User: An arginine on a helix, with lysines and leucines around it, marks this site on large ribosomal subunit protein eL38. What does an antibody Fv need in order to fit there?

Target: MMHPQKFVQSRPFSPLARGTWSSRTSNKMPRKIEEIKDFLLTARRKDAKSVKIKKNKDNVKFKVRCSRYLYTLVITDKEKAEKLKQSLPPGLAVKELK

Starting Fv: VH: QVQLQESGAGLVKPSETLSLTCGVAGGSIRFVLLSWIRQPPGKGLEWIGEIINEVYQKYNPSLKSRVTISVDTSKSQFSLKLSSVTAADTAVYYCARHEDKDSPSASMLYWGQGTLVTVSS VL: DIQMTQSPSILSASVGDRVTITCRASQSIGSKLAWYQQKPGKAPTLVIYDASSLQSGVPSRFSGTESGTEFTLTISSLQPDDFATYYCQQSYTSPLTFGQGTKLEIK

Backbone model:
Amino acid sequence: MMHPQKFVQSRPFSPLARGTWSSRTSNKMPRKIEEIKDFLLTARRKDAKSVKIKKNKDNVKFKVRCSRYLYTLVITDKEKAEKLKQSLPPGLAVKELK
Amino acid sequence: QVQLQESGAGLVKPSETLSLTCGVAGGSIRFVLLSWIRQPPGKGLEWIGEIINEVYQKYNPSLKSRVTISVDTSKSQFSLKLSSVTAADTAVYYCARHEDKDSPSASMLYWGQGTLVTVSS
Amino acid sequence: DIQMTQSPSILSASVGDRVTITCRASQSIGSKLAWYQQKPGKAPTLVIYDASSLQSGVPSRFSGTESGTEFTLTISSLQPDDFATYYCQQSYTSPLTFGQGTKLEIK
Repeated sequence: MMHPQKFVQSRPFSPLARGTWSSRTSNKMPRKIEEIKDFLLTARRKDAKSVKIKKNKDNVKFKVRCSRYLYTLVITDKEKAEKLKQSLPPGLAVKELK
Repeated sequence: QVQLQESGAGLVKPSETLSLTCGVAGGSIRFVLLSWIRQPPGKGLEWIGEIINEVYQKYNPSLKSRVTISVDTSKSQFSLKLSSVTAADTAVYYCARHEDKDSPSASMLYWGQGTLVTVSS
Repeated sequence: DIQMTQSPSILSASVGDRVTITCRASQSIGSKLAWYQQKPGKAPTLVIYDASSLQSGVPSRFSGTESGTEFTLTISSLQPDDFATYYCQQSYTSPLTFGQGTKLEIK
């Protein structure tokens, strides 16, 4: 069966119309990323603007701001988190919090 | 233009380690998804694994503990080591770079020409 | 692992024909499907990415569609340069897996 329209990212688990309610505030809704691969690919998107890095006691959070969503990756291995920071695309504004 | 070229020994003895290097020209290999793929003569393609810098590696479970992929960004190279080889590991080996411009696609856009590695006593 | 099953294994066609090659995923993969063309002795080349997006430099006679877990590569008017083996490949989850290939032969 033909696809009547181009969906890159299939609907979230509970879509109303196409526009699953998603754009709420100037900061956009958070999205959790589970794997480093997906975070790095997201950070390379044309609409990725900045990354904020927050070091907590038990983890490090990386948040990449895109036009629609703020994507968050949580890493517990501090050595891997440091390597990830050094692996961010050079065109991103990077801000370390704390 | 991005160009990839595999290099390494074309003949490897059984039980030894297959070792290949992929040189990447036409751009930095930082921040990109890089892969190794193989194709036994006359057969289909098999994904071996992938790497992004030194923070992310993933390997085909069928090759699990025998495979290591590494990257040297200063030389614009990434490598494949496959230990304990047998005749079943005889194949053409390709390196590839994924395209990740406007869409975070895992499509393998740039391929090396491939190099045949024969495992023979 | 996600198995990718292509059909047919061999397709004989004449120049000018409209041909279709089908790839079925063993589970939902969204649109994370690519098509590659491979000629003898050469590396594969990307034809379609994200199920339906035409790679730059690929002739517009190539198109891709999806319906559920079935994906189709279509060549609207076959040209001599199009005789090759075609592979689909899913990139939804590791390990990345290819279909077994479809050899498109002149006849």

Expert: That arginine is R44, in a site that combines positive charge (K37, R45, K46, K83) with hydrophobic surface (L40, L41, L84). Every structure and outcome here is a prediction from a structural model, plausible but unverified by experiment. Numbering runs sequentially along each chain. Binder residues carry VH or VL, and unlabelled residues belong to the target. Each round is compared with the running best, initially the starting Fv.

User: VH L33 only grazes K37 and R44. Does VH L33D help or hurt?

Expert: It hurts badly in the prediction, and no reliable pose emerges. A carboxylate might seem suited to these basic neighbours, but the cost of stripping away its water may outweigh any attraction.

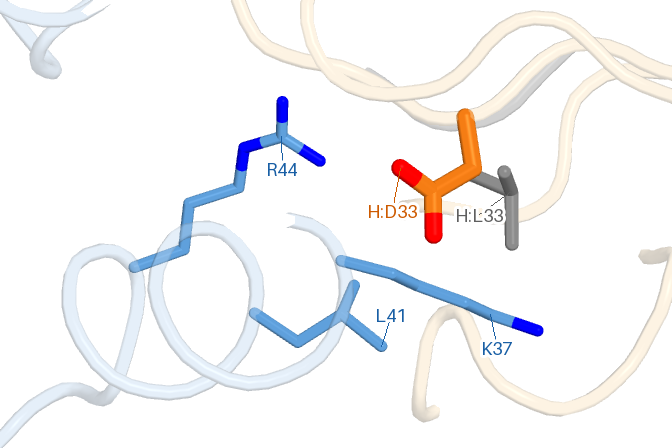
VH L33D laid onto the earlier pose, with the old side chain gray, the new one orange, and target K37, L41 and R44 blue. Here and below, any dashes link polar atoms that lie close in one sampled model; the description keeps to bonds found in a majority of the models.

User: VH N53 rests against S87 and hydrogen-bonds to it. How would you describe the impact of VH N53S on binding?

Expert: Negligible, going by the prediction. The shorter serine hardly reaches S87, and VH P104 slips off R45, so neither contact seems essential.

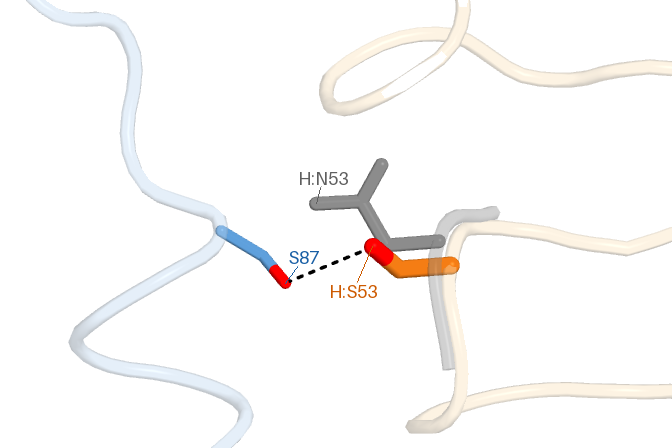
VH N53S beside target S87.

User: VH R30 brushes Q86 and S87. Is the interaction likely to be reinforced by VH R30Y?

Expert: No, it is predicted to stay as is. In a shifted pose, tyrosine lies against P90 and its backbone hydrogen-bonds to R44. VH L33 meets L41, VH F31 trades P90 for L40, and VH N53 loses its bond to S87. Gains and losses plausibly cancel.

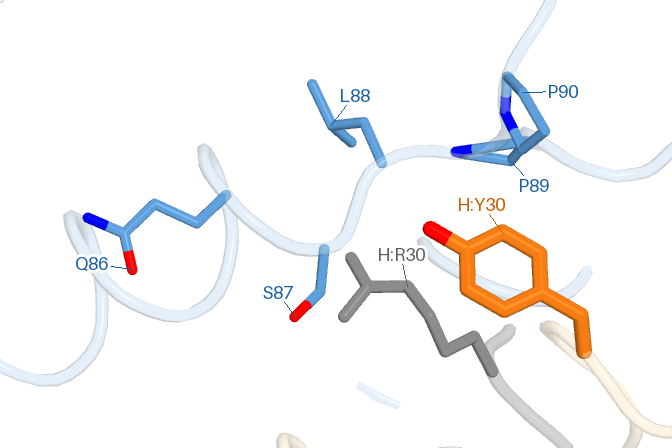
VH R30Y with target Q86, S87, L88, P89 and P90.

User: VH R30W replaces that same loosely engaged arginine. Is this variant going to bind worse?

Expert: No, about equally, as modelled. Tryptophan settles on S87 and the pose moves. VH F31 exchanges P90 for L40 and R44, while the VH N53 hydrogen bond again disappears. An aromatic ring here seems merely to redistribute contacts.

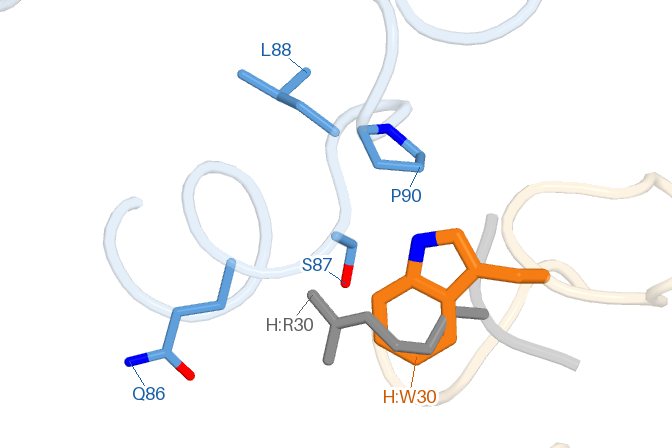
VH R30W with target Q86, S87, L88 and P90.

User: Back to VH L33, at the fringe of K37 and R44. Is the effect of VH L33W on affinity positive, negative, or null?

Expert: Null, by prediction. Tryptophan presses against K37 and L41 in an altered pose. VH F31 gains packing with R44 and VH I52 with L41, but VH E50 loses packing with K37, VH N53 its S87 bond, and VH P104 its R45 contact. The position apparently accepts hydrophobic bulk far more readily than negative charge.

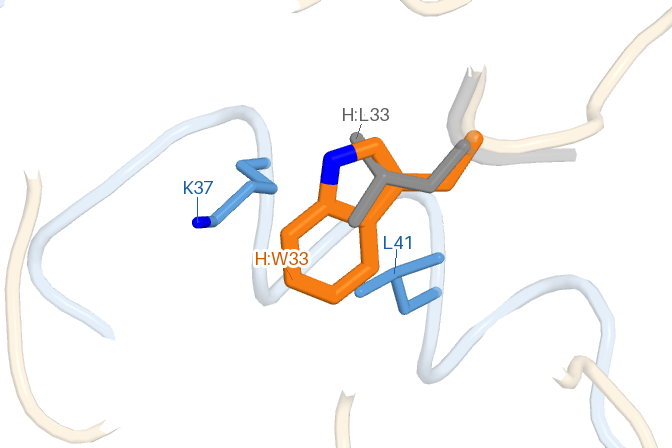
VH L33W near target K37 and L41, with the old binder laid onto the new pose.

User: VH P104, in CDR-H3, leans on R45. Does VH P104V help or hurt?

Expert: Neither, in the model. The pose shifts and valine finds no lasting partner, again suggesting that the proline's contact is worth little.

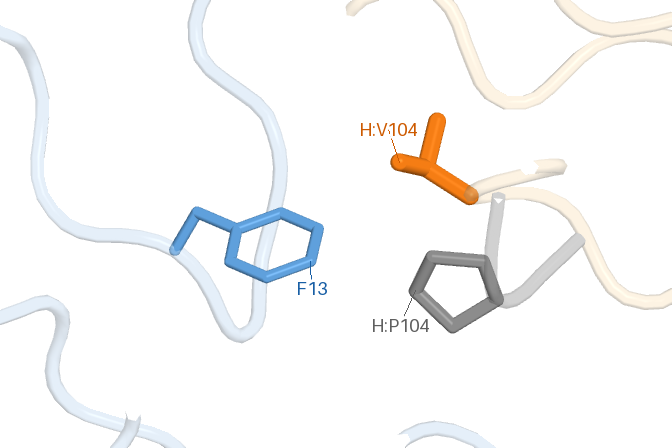
VH P104V and target F13, with the old binder laid onto the new pose.

User: In CDR-H2, VH E50 forms a salt bridge with K37, VH Y56 lies against that lysine, and VH N53 bonds to S87. How would you describe the impact of VH E50W/N53L/Y56L?

Expert: Strongly negative, most likely, with no dependable pose. Removing the charge partner and aromatic cover of K37 is a reasonable explanation, but the substitutions cannot be judged separately.

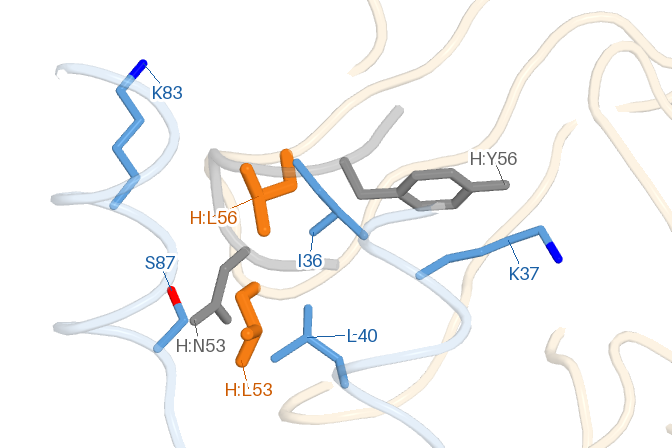
VH Y56L and VH N53L with target I36, K37, L40, K83 and S87.

User: VH F31 covers S87 through P90, and its backbone bonds to R44. VH V55 touches K83 and L84, while VL S31 has no stable contact. Is the interaction likely to be reinforced by VH F31N/V55Y together with VL S31V?

Expert: No, it is predicted to be undermined. The pose is too uncertain for contacts to explain why. Tyrosine might crowd the space that valine fills, though any of these substitutions could contribute.

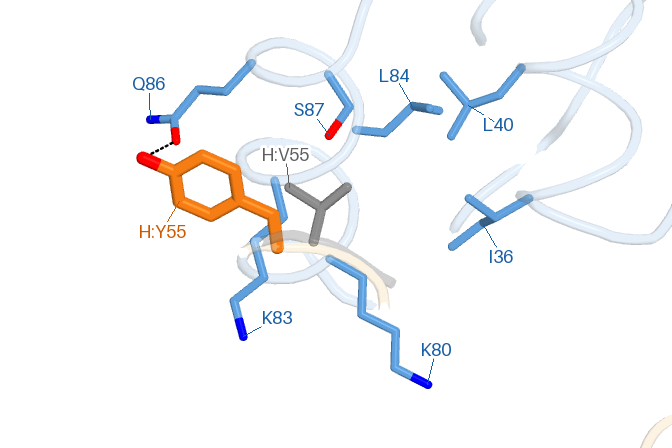
VH V55Y with target I36, L40, K80, K83, L84, Q86 and S87.

User: VH L33 skims K37 and R44, VH Y56 rests on K37, and VH D100 just reaches R44. Is the VH L33K/Y56F/D100N variant going to bind worse?

Expert: Yes, it is expected to bind far worse, and no clear pose forms. Adding a positive charge while removing a negative one may repel this basic surface. The role of the lost tyrosine hydroxyl is unresolved.

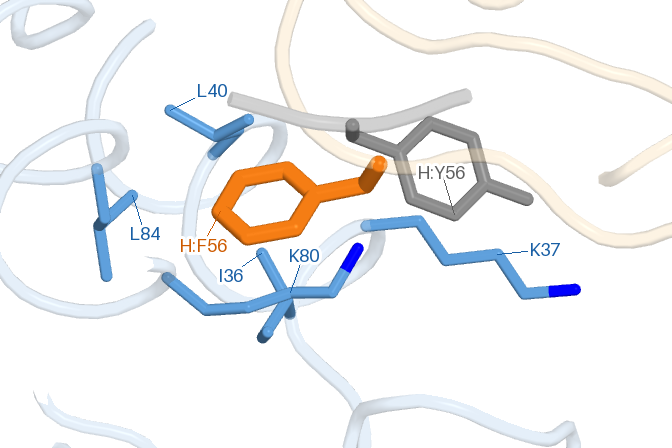
VH Y56F with target I36, K37, L40, K80 and L84.

User: VH F31R/L33R/D100G replaces the ring over S87 through P90 and the same light contacts with K37 and R44. Is its effect on affinity positive, negative, or null?

Expert: Negative, by a large predicted margin. No trustworthy pose is available, but arginines facing a basic site again suggest repulsion. The starting Fv remains the running best.

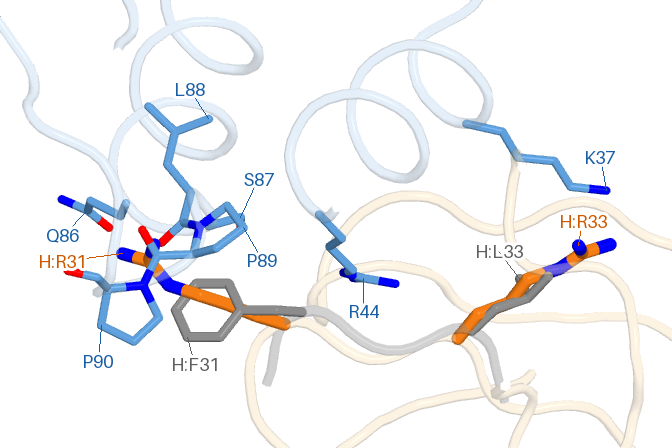
VH F31R/L33R laid onto the earlier pose, with target K37, R44 and Q86 through P90.

User: VH D102 sits against K46. Does VH D102Q help or hurt?

Expert: Neither, as computed. Glutamine keeps only a glancing contact with K46, so an acid at this position appears dispensable.

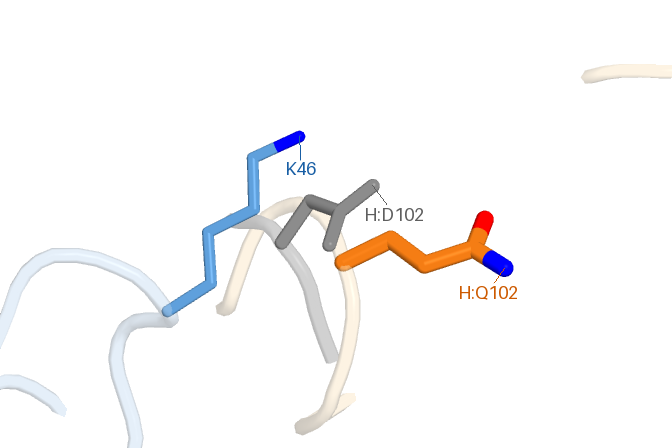
VH D102Q beside target K46.

User: VH E54 scarcely meets K83, VH D100 grazes R44, and VH P104 rests on R45. How would you describe the impact of VH E54P/D100V/P104G on binding?

Expert: Strongly positive in the prediction, and this becomes the running best. VH P54 fits against K83, Q86 and S87, VH V100 nestles against L41, R44 and R45, and VH G104 only brushes L41 and R45. VH A106 also reaches L41, and VH N53 now bonds to S87 through its backbone instead of its side chain.

Lysine and arginine have long hydrocarbon stems, so compact nonpolar residues may serve better here than poorly paired acids. Glycine may let the loop settle, but the credit belongs to the set.

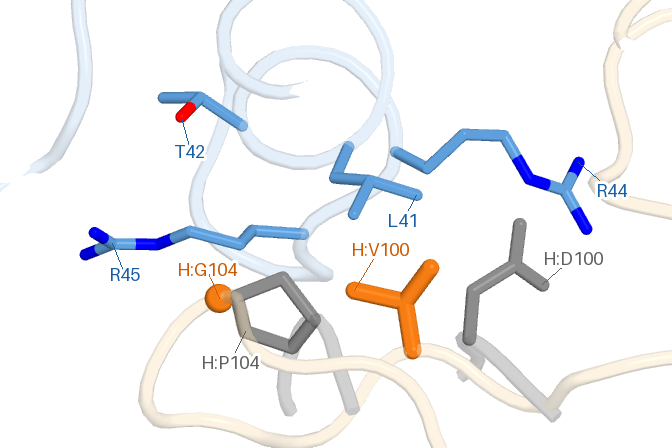
VH D100V/P104G with target L41, T42, R44 and R45.

User: VH V55 now contacts I36, K83 and L84, with its backbone bonded to S87. Is the interaction likely to be reinforced by VH V55T?

Expert: No, the prediction is that it weakens, so valine stays. Threonine keeps those contacts and adds hydrogen bonds to S87 and the backbones of K83 and L84, while VH V100 loses L41. The new bonds may not repay the cost of burying a hydroxyl among hydrophobic neighbours.

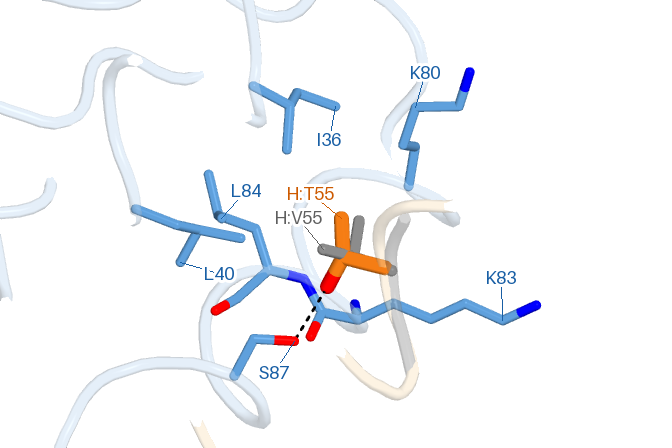
VH V55T with target I36, L40, K80, K83, L84 and S87.

User: VH V32, in CDR-H1, lightly touches R44. Is the VH V32D variant going to bind worse?

Expert: No, better, as modelled, and it becomes the running best. Aspartate has no persistent target contact, so direct pairing does not explain the gain. VH V55 picks up packing with S87, while VH F31 loses S87 and VH V100 loses L41. VH R97 also no longer sits close to R44, which suggests reduced repulsion between positive charges.

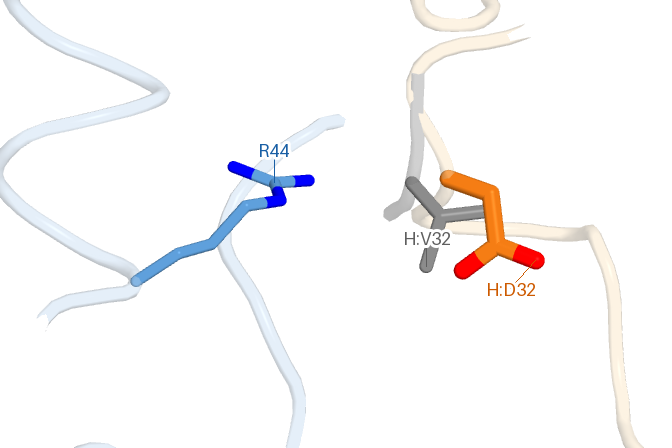
VH V32D with target R44.

User: VH F31 still lies over L88, P89 and P90, with its backbone bonded to R44. Is the effect of VH F31G on affinity positive, negative, or null?

Expert: Positive, by prediction, and glycine joins the running best. The ring's packing goes, but the backbone bond survives. VH R30 now meets P90 and bonds to R44 through its own backbone, and VH D32 forms a salt bridge with R44. Glycine's small size and flexibility probably let the loop close around that arginine.

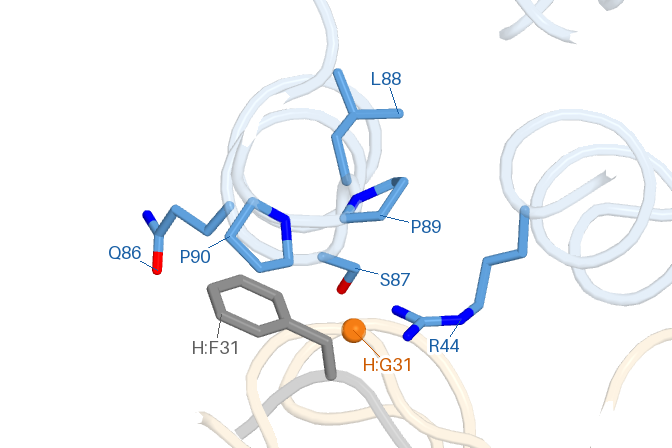
VH F31G with target R44 and Q86 through P90.

User: VH V55 sits among I36, K83, L84 and S87. Does VH V55A help or hurt?

Expert: Neither, in the prediction, so the running best keeps valine. Alanine gives up packing with I36 and S87 but retains K83, L84 and the backbone bond to S87. Set beside threonine, this suggests that staying nonpolar matters more than filling the whole space.

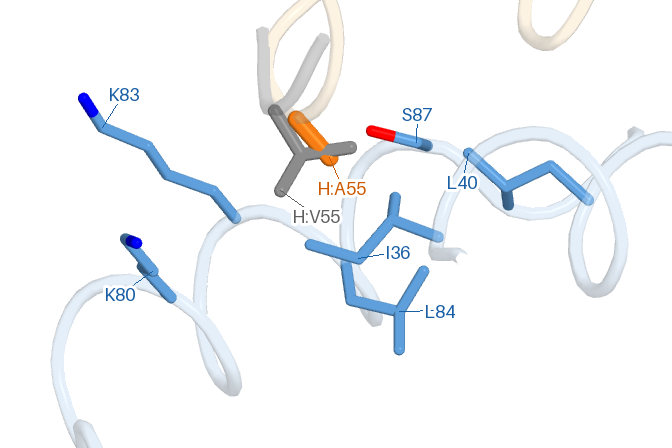
VH V55A with target I36, L40, K80, K83, L84 and S87.

User: Which design ranks highest overall?

Expert: The one carrying VH F31G/V32D/E54P/D100V/P104G. It is predicted to bind far better than the start, with a confidently modelled interface.

Its sequence: VH: QVQLQESGAGLVKPSETLSLTCGVAGGSIRGDLLSWIRQPPGKGLEWIGEIINPVYQKYNPSLKSRVTISVDTSKSQFSLKLSSVTAADTAVYYCARHEVKDSGSASMLYWGQGTLVTVSS VL: DIQMTQSPSILSASVGDRVTITCRASQSIGSKLAWYQQKPGKAPTLVIYDASSLQSGVPSRFSGTESGTEFTLTISSLQPDDFATYYCQQSYTSPLTFGQGTKLEIK

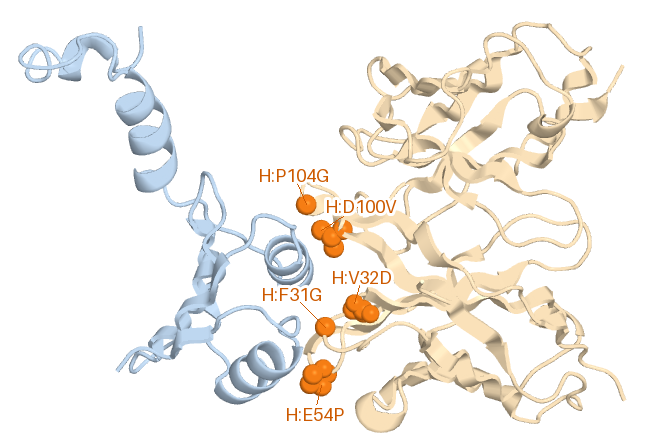
The whole final complex, with the target pale blue, the binder pale orange, and side chains that differ from the start as orange spheres.

User: So what does this target want from a binder?

Expert: The predictions favor a VH interface that combines well-placed acids with compact nonpolar packing. Around R44, they favor backbone hydrogen bonds from VH R30 and a flexible VH G31, plus a salt bridge from VH D32. VH R97 is again near R44 in the final model, so some repulsion may remain. K37 takes an acid at VH E50 and a ring at VH Y56, although neither is tested alone.

Hydrophobic VH L33, VH V100 and VH A106 gather on L41, and VH I52 covers L40. Along K83 to S87, the predictions favor proline at VH 54, a small nonpolar side chain at VH 55, and backbone bonds to S87.

They argue against charge at VH 33, a hydroxyl at VH 55, and, less certainly, adding positive charge near R44 or stripping K37 of its partners. Larger aromatics at VH 30 or VH 33 bring new contacts but no expected gain in affinity.